The target is ferredoxin: MPKVTFLIDNKTAEAQDGELLREVCQKNDFTLPFGCENGLCGTCLVAIKSGAEHLSPKTDQEKETLDVLMAYEDQRLACQCRVRGGDVTFDLE

The starting antibody Fv, with VH and VL each numbered sequentially: VH: EVQLVESGGGLVQPGGSLRLSCAASGFTNDRYLDHWVRQAPGKGLEWVAYINGNGDTTSYADSVKGRFTISADTSKNTAYLQMNSLRAEDTAVYYCARTEIEPGTGLPMDYWGQGTLVTVSS VL: DIQMTQSPSSLSASVGDRVTITCRASQSIGTVLAWYQQKPGKAPKLLIYSASTLQSGVPSRFSGSGSGTDFTLTISSLQPEDFATYYCQQENLDTWTFGQGTKVEIK

Predicted starting complex, target first:
């Protein structure tokens, strides 16, 4: 099972393959707020420290929003991510 | 010590044009959105437009699309609102506001200028 | 479009009173909501972001709560300097909607 680590919380949780990152965070009480959940806000902006290849591809809406936010190359909107095939570690920055 | 200062407001006839400026100083975060927000006399706040800090993306309220253009000169730390085909209902105080982009905080308008009055009257 | 509805539209209260202002979104916005204070003749000032997080420099008598569609701004003990109009706003990129405002008058 993929393991998901949020460095702010110093917490790791197991995810089902293909599970939404938001659901993993909410089930395990990670300290990451979520807003619109449709890739239209910056609330869930995170930096992927390792395992970016184990996240679903960026959605078109996510790409547009990341461009507006001037996001760094390692940043994603967590509400637009699914975890597949391996471990992921992320942080707010 | 951060500051946004609007200028360029004034009296203009319907159908006329006006250009507003928002000069930013003291900011160190280079990831932001600059907004224009207007307030008609005695009324509430209405968002008008934004541009991001590198000038690449813009967005407009439906009420101003096709008539207003937001732009930026990043070398001068200044955003502009070009207002064409002005109507009486565009009469308002126009504020510029800045959202600094920070993970986990949403996109609140952290900083506001003092406002500049635009009056559209025949 | 997301509509933001504030209530009441105005209120009068005495110094020391607990004041509550509500904001309702027409659809769920999670916690992506800000509150602003505007004094007469002045620009708005951010009080609270993400529904409940106090902006730096804002007095602790201000607090926010809520998620989803129903949000509350509370002033625990009203002070003379709190005479102002208060606006809620949802913080999404595709819509930048303010509530109609709540005017707080000091008796």
């Amino acid at each position: 099972m993929p393991k998901v680590t949020f460095l702010i919380d110093n917490k790791t949780a197991e995810a089902q393959d293909g599970e939404l990152l938001r659901e993993v965070c909410q089930k395990n009480d990670f300290t990451l707020p979520f807003g619109c959940e449709n890739g239209l806000c910056g609330t869930c902006l995170v930096a992927i420290k390792s395992g970016a290849e184990h996240l679903s591809p960026k959605t078109d809406q996510e790409k547009e929003t990341l461009d507006v936010l001037m996001a760094y190359e390692d940043q994603r909107l967590a509400c637009q991510c699914r975890v597949r095939g391996g471990d992921v570690t992320f942080d707010l920055e | 010590e951060v500051q946004l200062v609007e200028s360029g407001g004034g009296l203009v006839q319907p159908g006329g044009s006006l250009r507003l400026s928002c000069a930013a100083s003291g900011f160190t975060n280079d990831r932001y959105l600059d907004h224009w927000v207007r307030q008609a006399p005695g009324k509430g706040l209405e968002w008008v437009a934004y541009i991001n800090g590198n000038g690449d993306t813009t967005s407009y309220a439906d009420s101003v699309k096709g008539r207003f253009t937001i732009s930026a000169d990043t070398s001068k730390n200044t955003a502009y609102l070009q207002m064409n085909s002005l109507r009486a209902e565009d009469t308002a105080v126009y504020y510029c506001a800045r959202t600094e982009i920070e993970p986990g905080t949403g996109l609140p308008m952290d900083y506001w200028g003092q406002g500049t009055l635009v009056t559209v009257s025949s | 479009d997301i509509q933001m509805t504030q209530s009441p539209s105005s209120l009068s209260a005495s110094v020391g009173d607990r004041v509550t202002i509500t904001c309702r979104a027409s659809q769920s916005i999670g916690t992506v909501l800000a509150w602003y204070q505007q004094k007469p003749g002045k620009a708005p000032k951010l009080l609270i972001y993400s529904a409940s997080t106090l902006q730096s420099g804002v007095p602790s008598r201000f607090s926010g709560s809520g998620s989803g569609t129903d949000f509350t701004l509370t002033i625990s003990s009203l002070q003379p300097e709190d005479f102002a109009t208060y606006y809620c706003q949802q913080e999404n990129l595709d819509t930048w909607t303010f509530g109609q405002g709540t005017k707080v008058e000091i008796k």

All structures and effects on binding described here are computed predictions, not measurements.

## Variant 1: CDR-H1 and CDR-H2

The variant with VH R31E, L33I and T57P shows a large loss of predicted affinity against the starting design, which remains the reference. In the reference, VH Arg31 lies against target Met70 and Tyr72 and hydrogen-bonds to Gln75 and the Met70 backbone. VH Thr57 rests on target Val68, which VH Leu33 only grazes. The variant cannot be placed reliably on the target. Charge reversal or proline's backbone constraint may be responsible, but the effects are not separated.

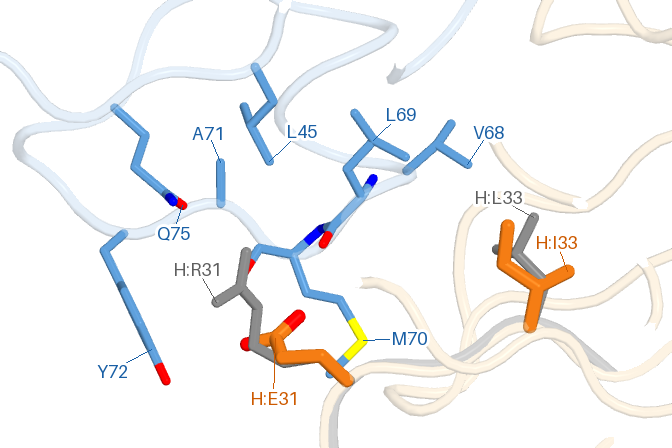
VH R31E and L33I laid onto the reference pose, with old side chains in gray, new ones in orange and target residues, including Val68, Met70, Tyr72 and Gln75, in blue. In every panel, a dashed line is a polar contact in that particular model; the text goes by what most predictions agree on, which may be fewer bonds.

## Variant 2: CDR-H2 and CDR-H3

For the binder carrying VH N52I, I101R and G104K, predicted association is strongly disfavored relative to the reference. VH Asn52 hydrogen-bonds to the backbone of target Asp67 and Val68, which an isoleucine side chain cannot do. The other mutations put long, charged side chains where VH Ile101 meets target Leu69 and VH Gly104 pairs with the backbone of target Thr43. Any of these could explain why no dependable binding mode emerges.

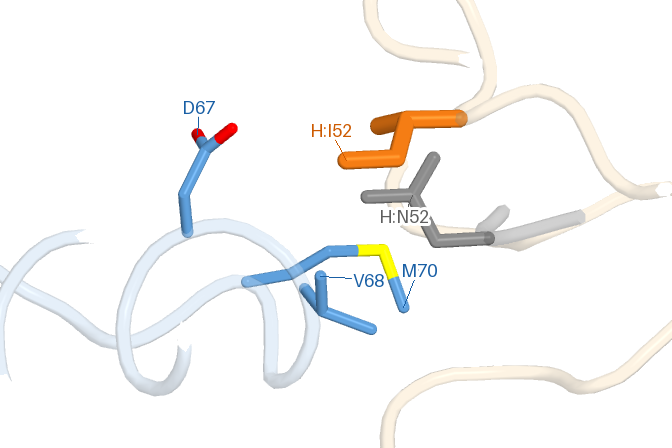
VH N52I with target Asp67, Val68 and Met70.

## Variant 3: CDR-H1

VH L33G makes for a much worse predicted binder. The leucine makes only marginal contact with target Val68, so direct contacts do not explain why the modelled complex becomes uncertain. Leucine may support neighboring binding loops, whereas glycine leaves a gap and frees the backbone.

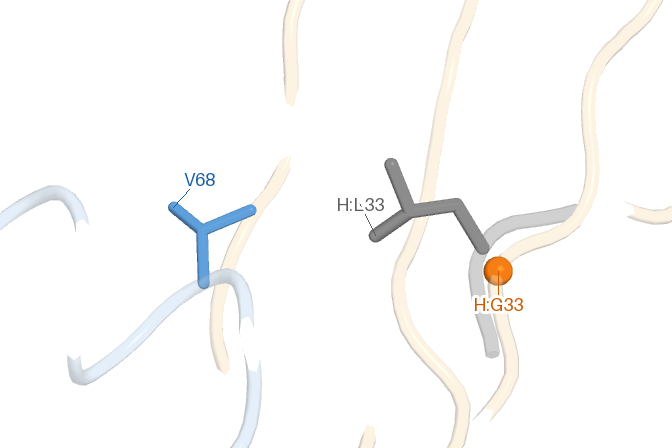
VH L33G laid onto the reference pose beside target Val68.

## Variant 4: CDR-L3

VL L93E sharply lowers predicted affinity. VL Leu93 sits against target Leu40 and Val68 and shares a backbone hydrogen bond with Leu40. With glutamate, no convincing complex forms, probably because burying a carboxylate against these nonpolar side chains is costly.

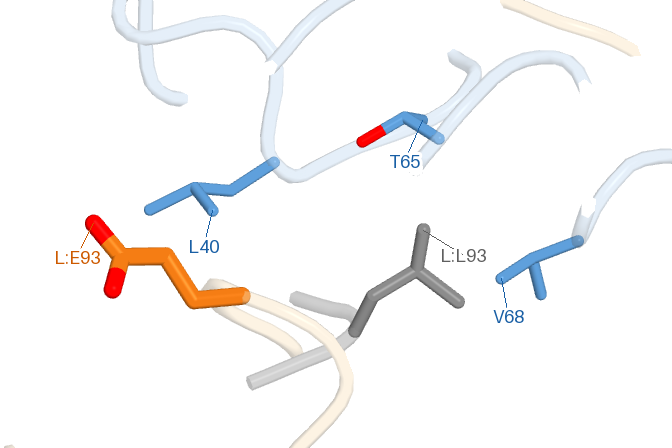
VL L93E laid onto the reference pose with target Leu40, Thr65 and Val68.

## Variant 5: CDR-L3

The variant with VL N92L and D94N shows a large loss of predicted affinity. In the reference, VL Asn92 skims target Cys36, Leu40 and Cys41, and VL Asp94 leans on Leu40. The variant has no reliable placement, and these modest contacts explain neither the size of the loss nor which mutation causes it.

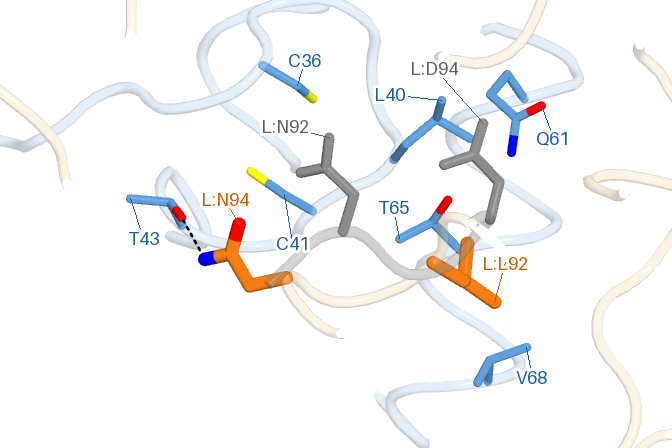
VL N92L and D94N with target residues including Cys36, Leu40 and Cys41.

## Variant 6: CDR-H1 and CDR-H2

With VH R31Y and Y50S, predicted association is disfavored relative to the reference. VH Tyr31 keeps contact with target Met70 and Tyr72, but trades arginine's hydrogen bonds to Met70 and Gln75 for bonding to Tyr72. VH Ser50 loses the tyrosine's contact with target Val68. New packing elsewhere, against target Cys36, Leu40 and Cys41, apparently does not compensate.

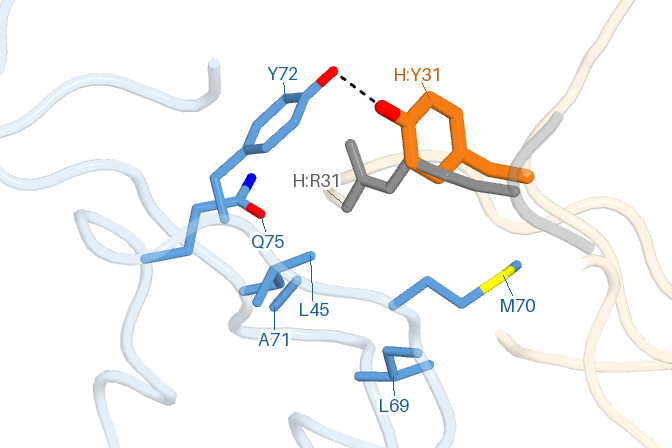
VH R31Y with target residues including Met70, Tyr72 and Gln75.

## Variant 7: CDR-H3

VH P103I makes for a much worse predicted binder. The proline nestles against target Leu45 and Leu92, while the variant finds no well-defined position on the target. Because isoleucine is also nonpolar, the loss suggests that proline's compact ring or its restraint of the loop is what matters.

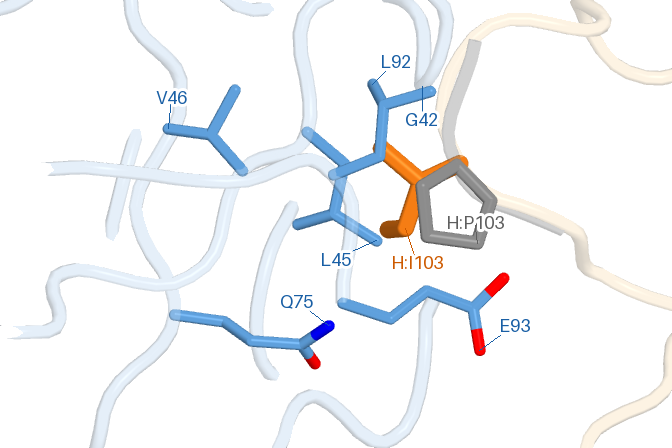
VH P103I laid onto the reference pose with target residues including Leu45, Leu92 and Glu93.

## Variant 8: CDR-H3

VH T105V raises predicted affinity and is carried into the new reference. Threonine has no stable target contact, and valine, which swaps its hydroxyl for a methyl, only brushes target Gly42 and Thr43. The benefit may therefore be indirect. VH Leu107 gains contact with target Cys41, VL Val32 with target Cys36, and VL Asn92 with target Leu40, although VH Arg31 loses its hydrogen bond to the target Met70 backbone.

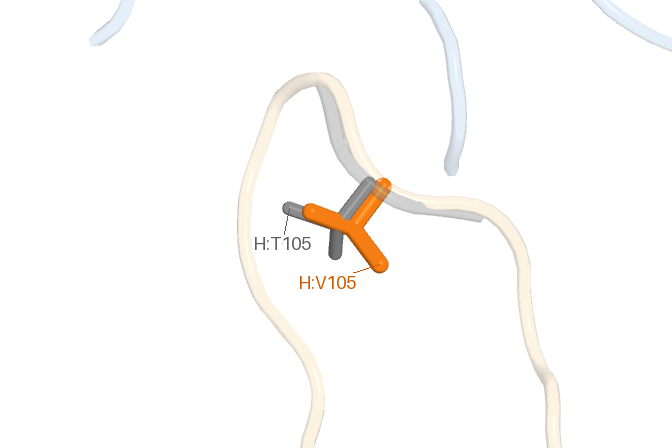
VH T105V, with no target residue close enough to be drawn.

## Variant 9: CDR-L3

Variant VL L93I shows approximate parity in predicted affinity and is not retained. Like leucine, isoleucine contacts target Leu40, Thr65 and Val68 and keeps the backbone hydrogen bond to Leu40, so this site appears to accept either aliphatic shape. An added contact between VH Thr57 and target Asp67 brings no evident benefit.

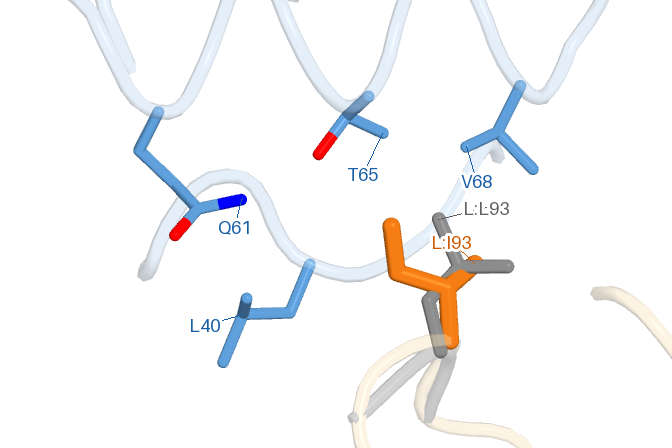
VL L93I with target Leu40, Gln61, Thr65 and Val68.

## Variant 10: CDR-H2 and CDR-H3

For the binder carrying VH Y50V and L107Y, predicted association is disfavored relative to the reference. VH Val50 no longer holds target Val68. VH Tyr107 retains target Cys41 and Leu69 and adds packing and a hydrogen bond to the Gly42 backbone. Despite other gains, VH Asn52 and Gly104 lose hydrogen bonds to target Val68 and Thr43, respectively, and VH Pro103 leaves target Leu45, suggesting that the pair shifts the loops.

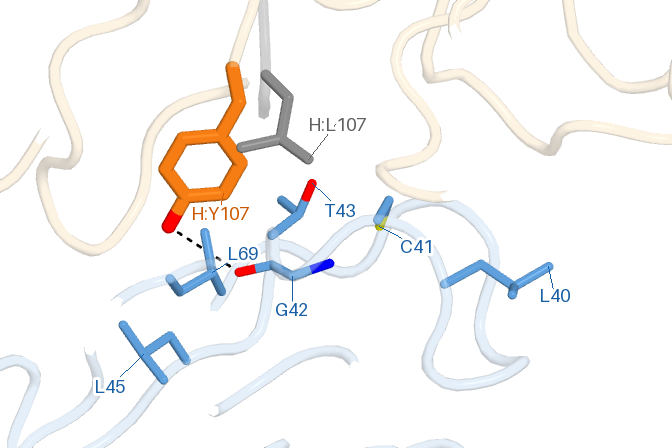
VH L107Y with target residues including Cys41, Gly42 and Leu69.

## Variant 11: CDR-H2 and CDR-H3

Together, VH Y50D, G53K and G106K make for a much worse predicted binder. Aspartate replaces the ring covering target Val68, and lysines replace glycines at the edge of target Met70 and Thr43. No trustworthy complex results. Buried charge and crowding are both plausible causes, but no single mutation can be blamed.

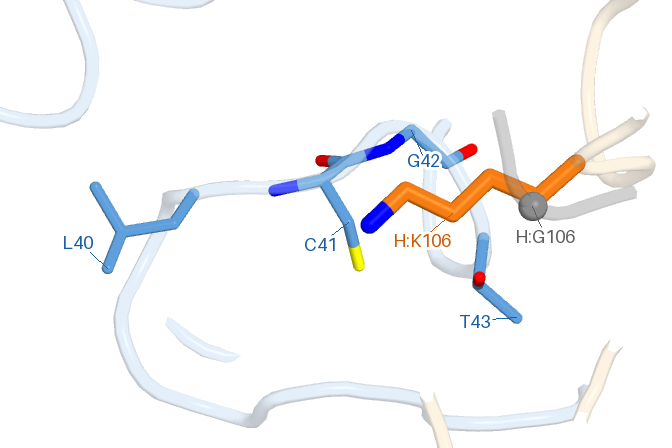
VH G106K laid onto the reference pose with target Leu40, Cys41, Gly42 and Thr43.

## Variant 12: CDR-H2, CDR-H3 and CDR-L1

Combining VH T57N and I101N with VL V32G greatly lowers predicted affinity. In the reference, VH Thr57 contacts target Val68, VH Ile101 contacts target Leu69, and VL Val32 covers target Gly35, Cys36 and Cys41. Each mutation removes nonpolar surface, and the combined loss may be why the variant's placement is unresolved.

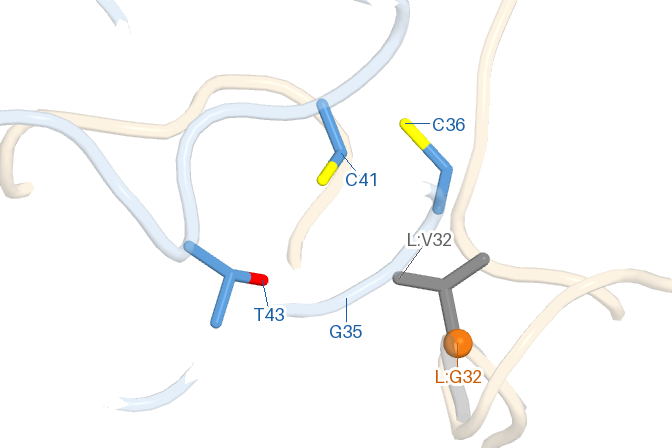
VL V32G laid onto the reference pose with target Gly35, Cys36, Cys41 and Thr43.

## Variant 13: CDR-L1 and CDR-L3

The variant with VL V32T and E91H shows a gain in predicted affinity and becomes the reference. VL Thr32, similar in shape to valine, keeps the contacts with target Gly35, Cys36 and Cys41, while neighboring VL Thr31 gains a backbone hydrogen bond with Gly35. VL His91 just reaches target Cys41, whereas glutamate had no persistent contact. Removing a negative charge near this acidic target may help, although neither mutation is tested alone.

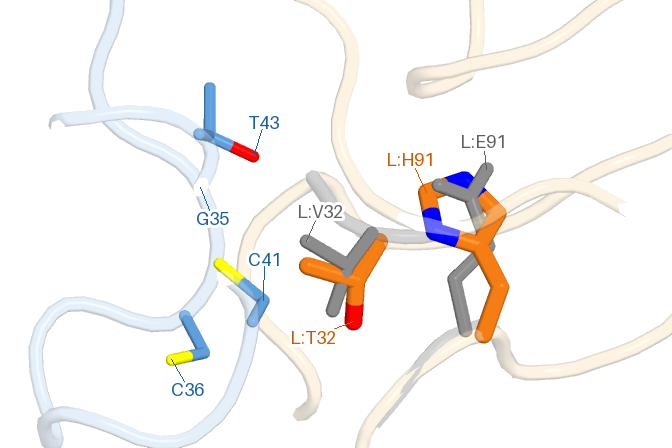
VL V32T and E91H with target Gly35, Cys36, Cys41 and Thr43.

## Variant 14: CDR-H2 and CDR-L3

With VH T57K plus VL N92T and L93I, predicted association is favored over the reference, and all three are carried forward. VH Lys57 keeps contact with target Val68, extends along Asp67 and forms a salt bridge with Glu64. VH Leu33 also closes onto target Val68. VL Thr92 and Ile93 reproduce their predecessors' contacts around target Leu40. Since L93I alone was neutral earlier, the salt bridge is a plausible source of the gain, but N92T may contribute.

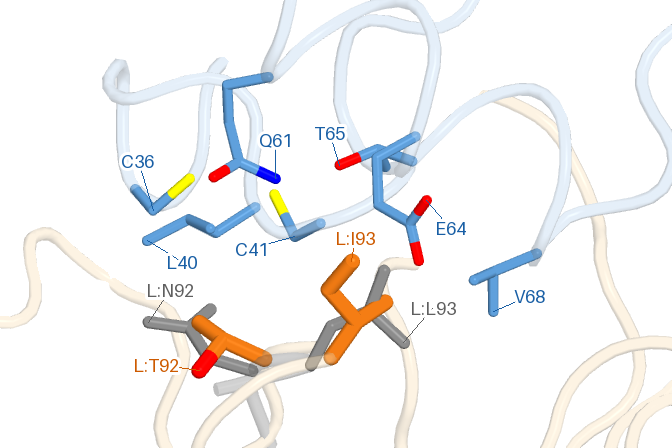
VL L93I and N92T with target residues including Leu40, Thr65 and Val68.

## Variant 15: CDR-L3

VL D94L makes for an essentially unchanged predicted binder and is not retained. Aspartate and leucine both rest against target Leu40, which suggests that this contact neither needs the charge nor benefits from a more hydrophobic side chain.

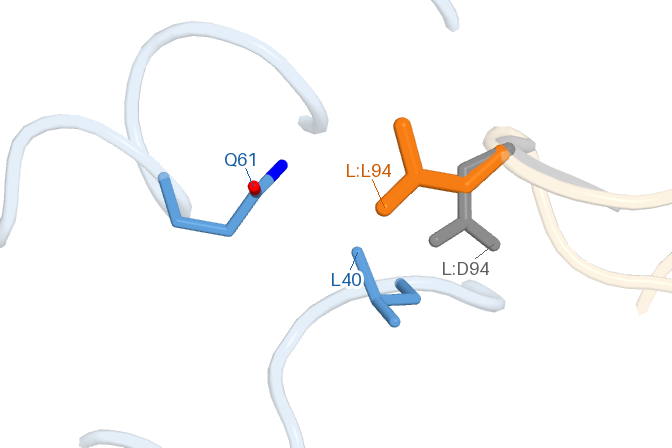
VL D94L with target Leu40 and Gln61.

## Variant 16: CDR-H2 and CDR-H3

Pairing VH Y50N with I101Y lowers predicted affinity. VH Asn50 loses contact with target Val68, as serine and valine did at this position. VH Tyr101 keeps target Leu69 and reaches Leu45, but VH Pro103 loses its own contact with Leu45. The larger ring may simply displace the proline, though its effect cannot be separated from the loss of VH Tyr50.

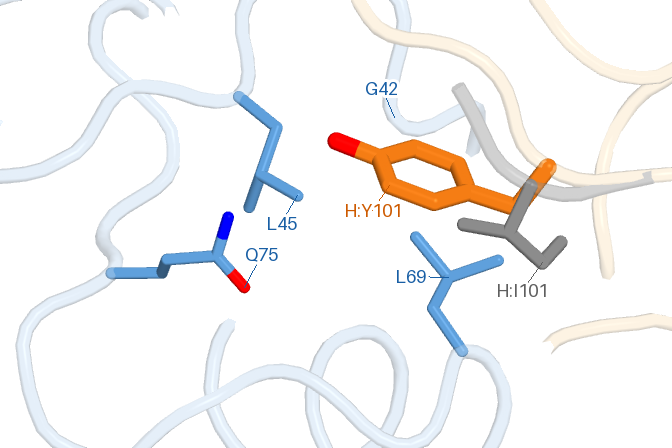
VH I101Y with target Gly42, Leu45, Leu69 and Gln75.

## Variant 17: CDR-H2, CDR-H3 and CDR-L3

The variant with VH G53T and P103W plus VL I93F shows a large loss of predicted affinity. VH Thr53 gains packing against target Met70. VH Trp103 keeps target Leu92 but exchanges Leu45 and Glu93 for Leu32 and Pro33, while VL Phe93 exchanges target Thr65 for Glu64. VH Asn52 loses its hydrogen bond to target Asp67, and VH Leu33 and VL Asp94 lose their packing. The bulkier residues may collectively prevent a close fit.

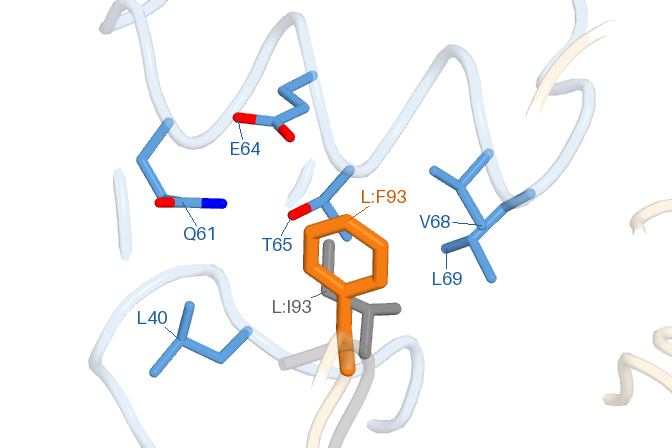
VL I93F with target residues including Leu40, Glu64, Thr65 and Val68.

## Variant 18: CDR-H2, CDR-H3 and CDR-L1

For the binder carrying VH G53S and G106N plus VL T31V, predicted association is disfavored relative to the reference. VL Val31 keeps the backbone bond with target Gly35 but lacks the hydroxyl that bonded to the Phe34 backbone. VH Asn106 loses glycine's backbone hydrogen bond to target Thr43. VH Pro103 also leaves target Leu45 and Leu92, and VH Arg31 releases target Gln75. These losses appear to outweigh new contacts with target Gly35, Gly42 and Met70.

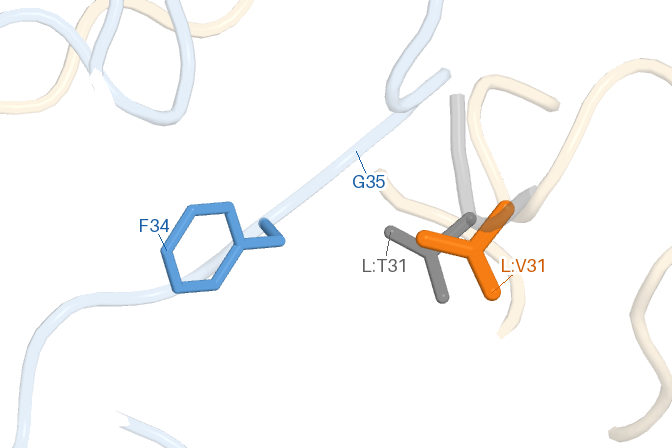
VL T31V with target Phe34 and Gly35.

## The final design and what the predictions favor

The best design is variant 14, which carries VH T57K and T105V with VL V32T, E91H, N92T and L93I. It is predicted to bind far better than the starting design, and its interface is modelled with confidence.

Its sequence is: VH: EVQLVESGGGLVQPGGSLRLSCAASGFTNDRYLDHWVRQAPGKGLEWVAYINGNGDKTSYADSVKGRFTISADTSKNTAYLQMNSLRAEDTAVYYCARTEIEPGVGLPMDYWGQGTLVTVSS VL: DIQMTQSPSSLSASVGDRVTITCRASQSIGTTLAWYQQKPGKAPKLLIYSASTLQSGVPSRFSGSGSGTDFTLTISSLQPEDFATYYCQQHTIDTWTFGQGTKVEIK

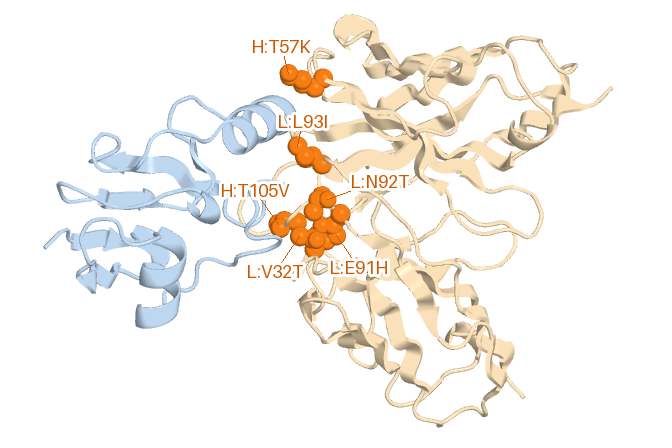
The whole final complex, with the target in pale blue, the binder in pale orange and side chains that differ from the start as orange spheres.

The predictions favor close nonpolar cover of target Leu40, Val68 and Leu69. Leucine or isoleucine serves at VL 93, alongside VH Leu33, Tyr50, Ile101 and Leu107, while VH Pro103 fits against target Leu45 and Leu92. Single mutations support the importance of VH Leu33, VH Pro103 and VL 93. Every variant replacing VH Tyr50 fares worse, though each also carries other mutations.

Around this core, the favored design uses hydrogen bonds from VH Asn52 to target Asp67 and Val68, VH Arg31 to target Gln75, and VL Thr31 to target Phe34 and Gly35. Glycines at VH 104 and 106 bring the backbone up to target Thr43. Valine at VH 105 is the only isolated improvement. Threonine at VL 32 with histidine at VL 91 is favored as a pair, and lysine at VH 57, facing target Glu64, as part of a combination.

The predictions argue against placing charge on the nonpolar patch, removing the VH Leu33 side chain or replacing VH Pro103. With less certainty, they also disfavor enlarging the interface glycines or adding bulky aromatics, since the contacts gained in those variants come with the loss of existing ones.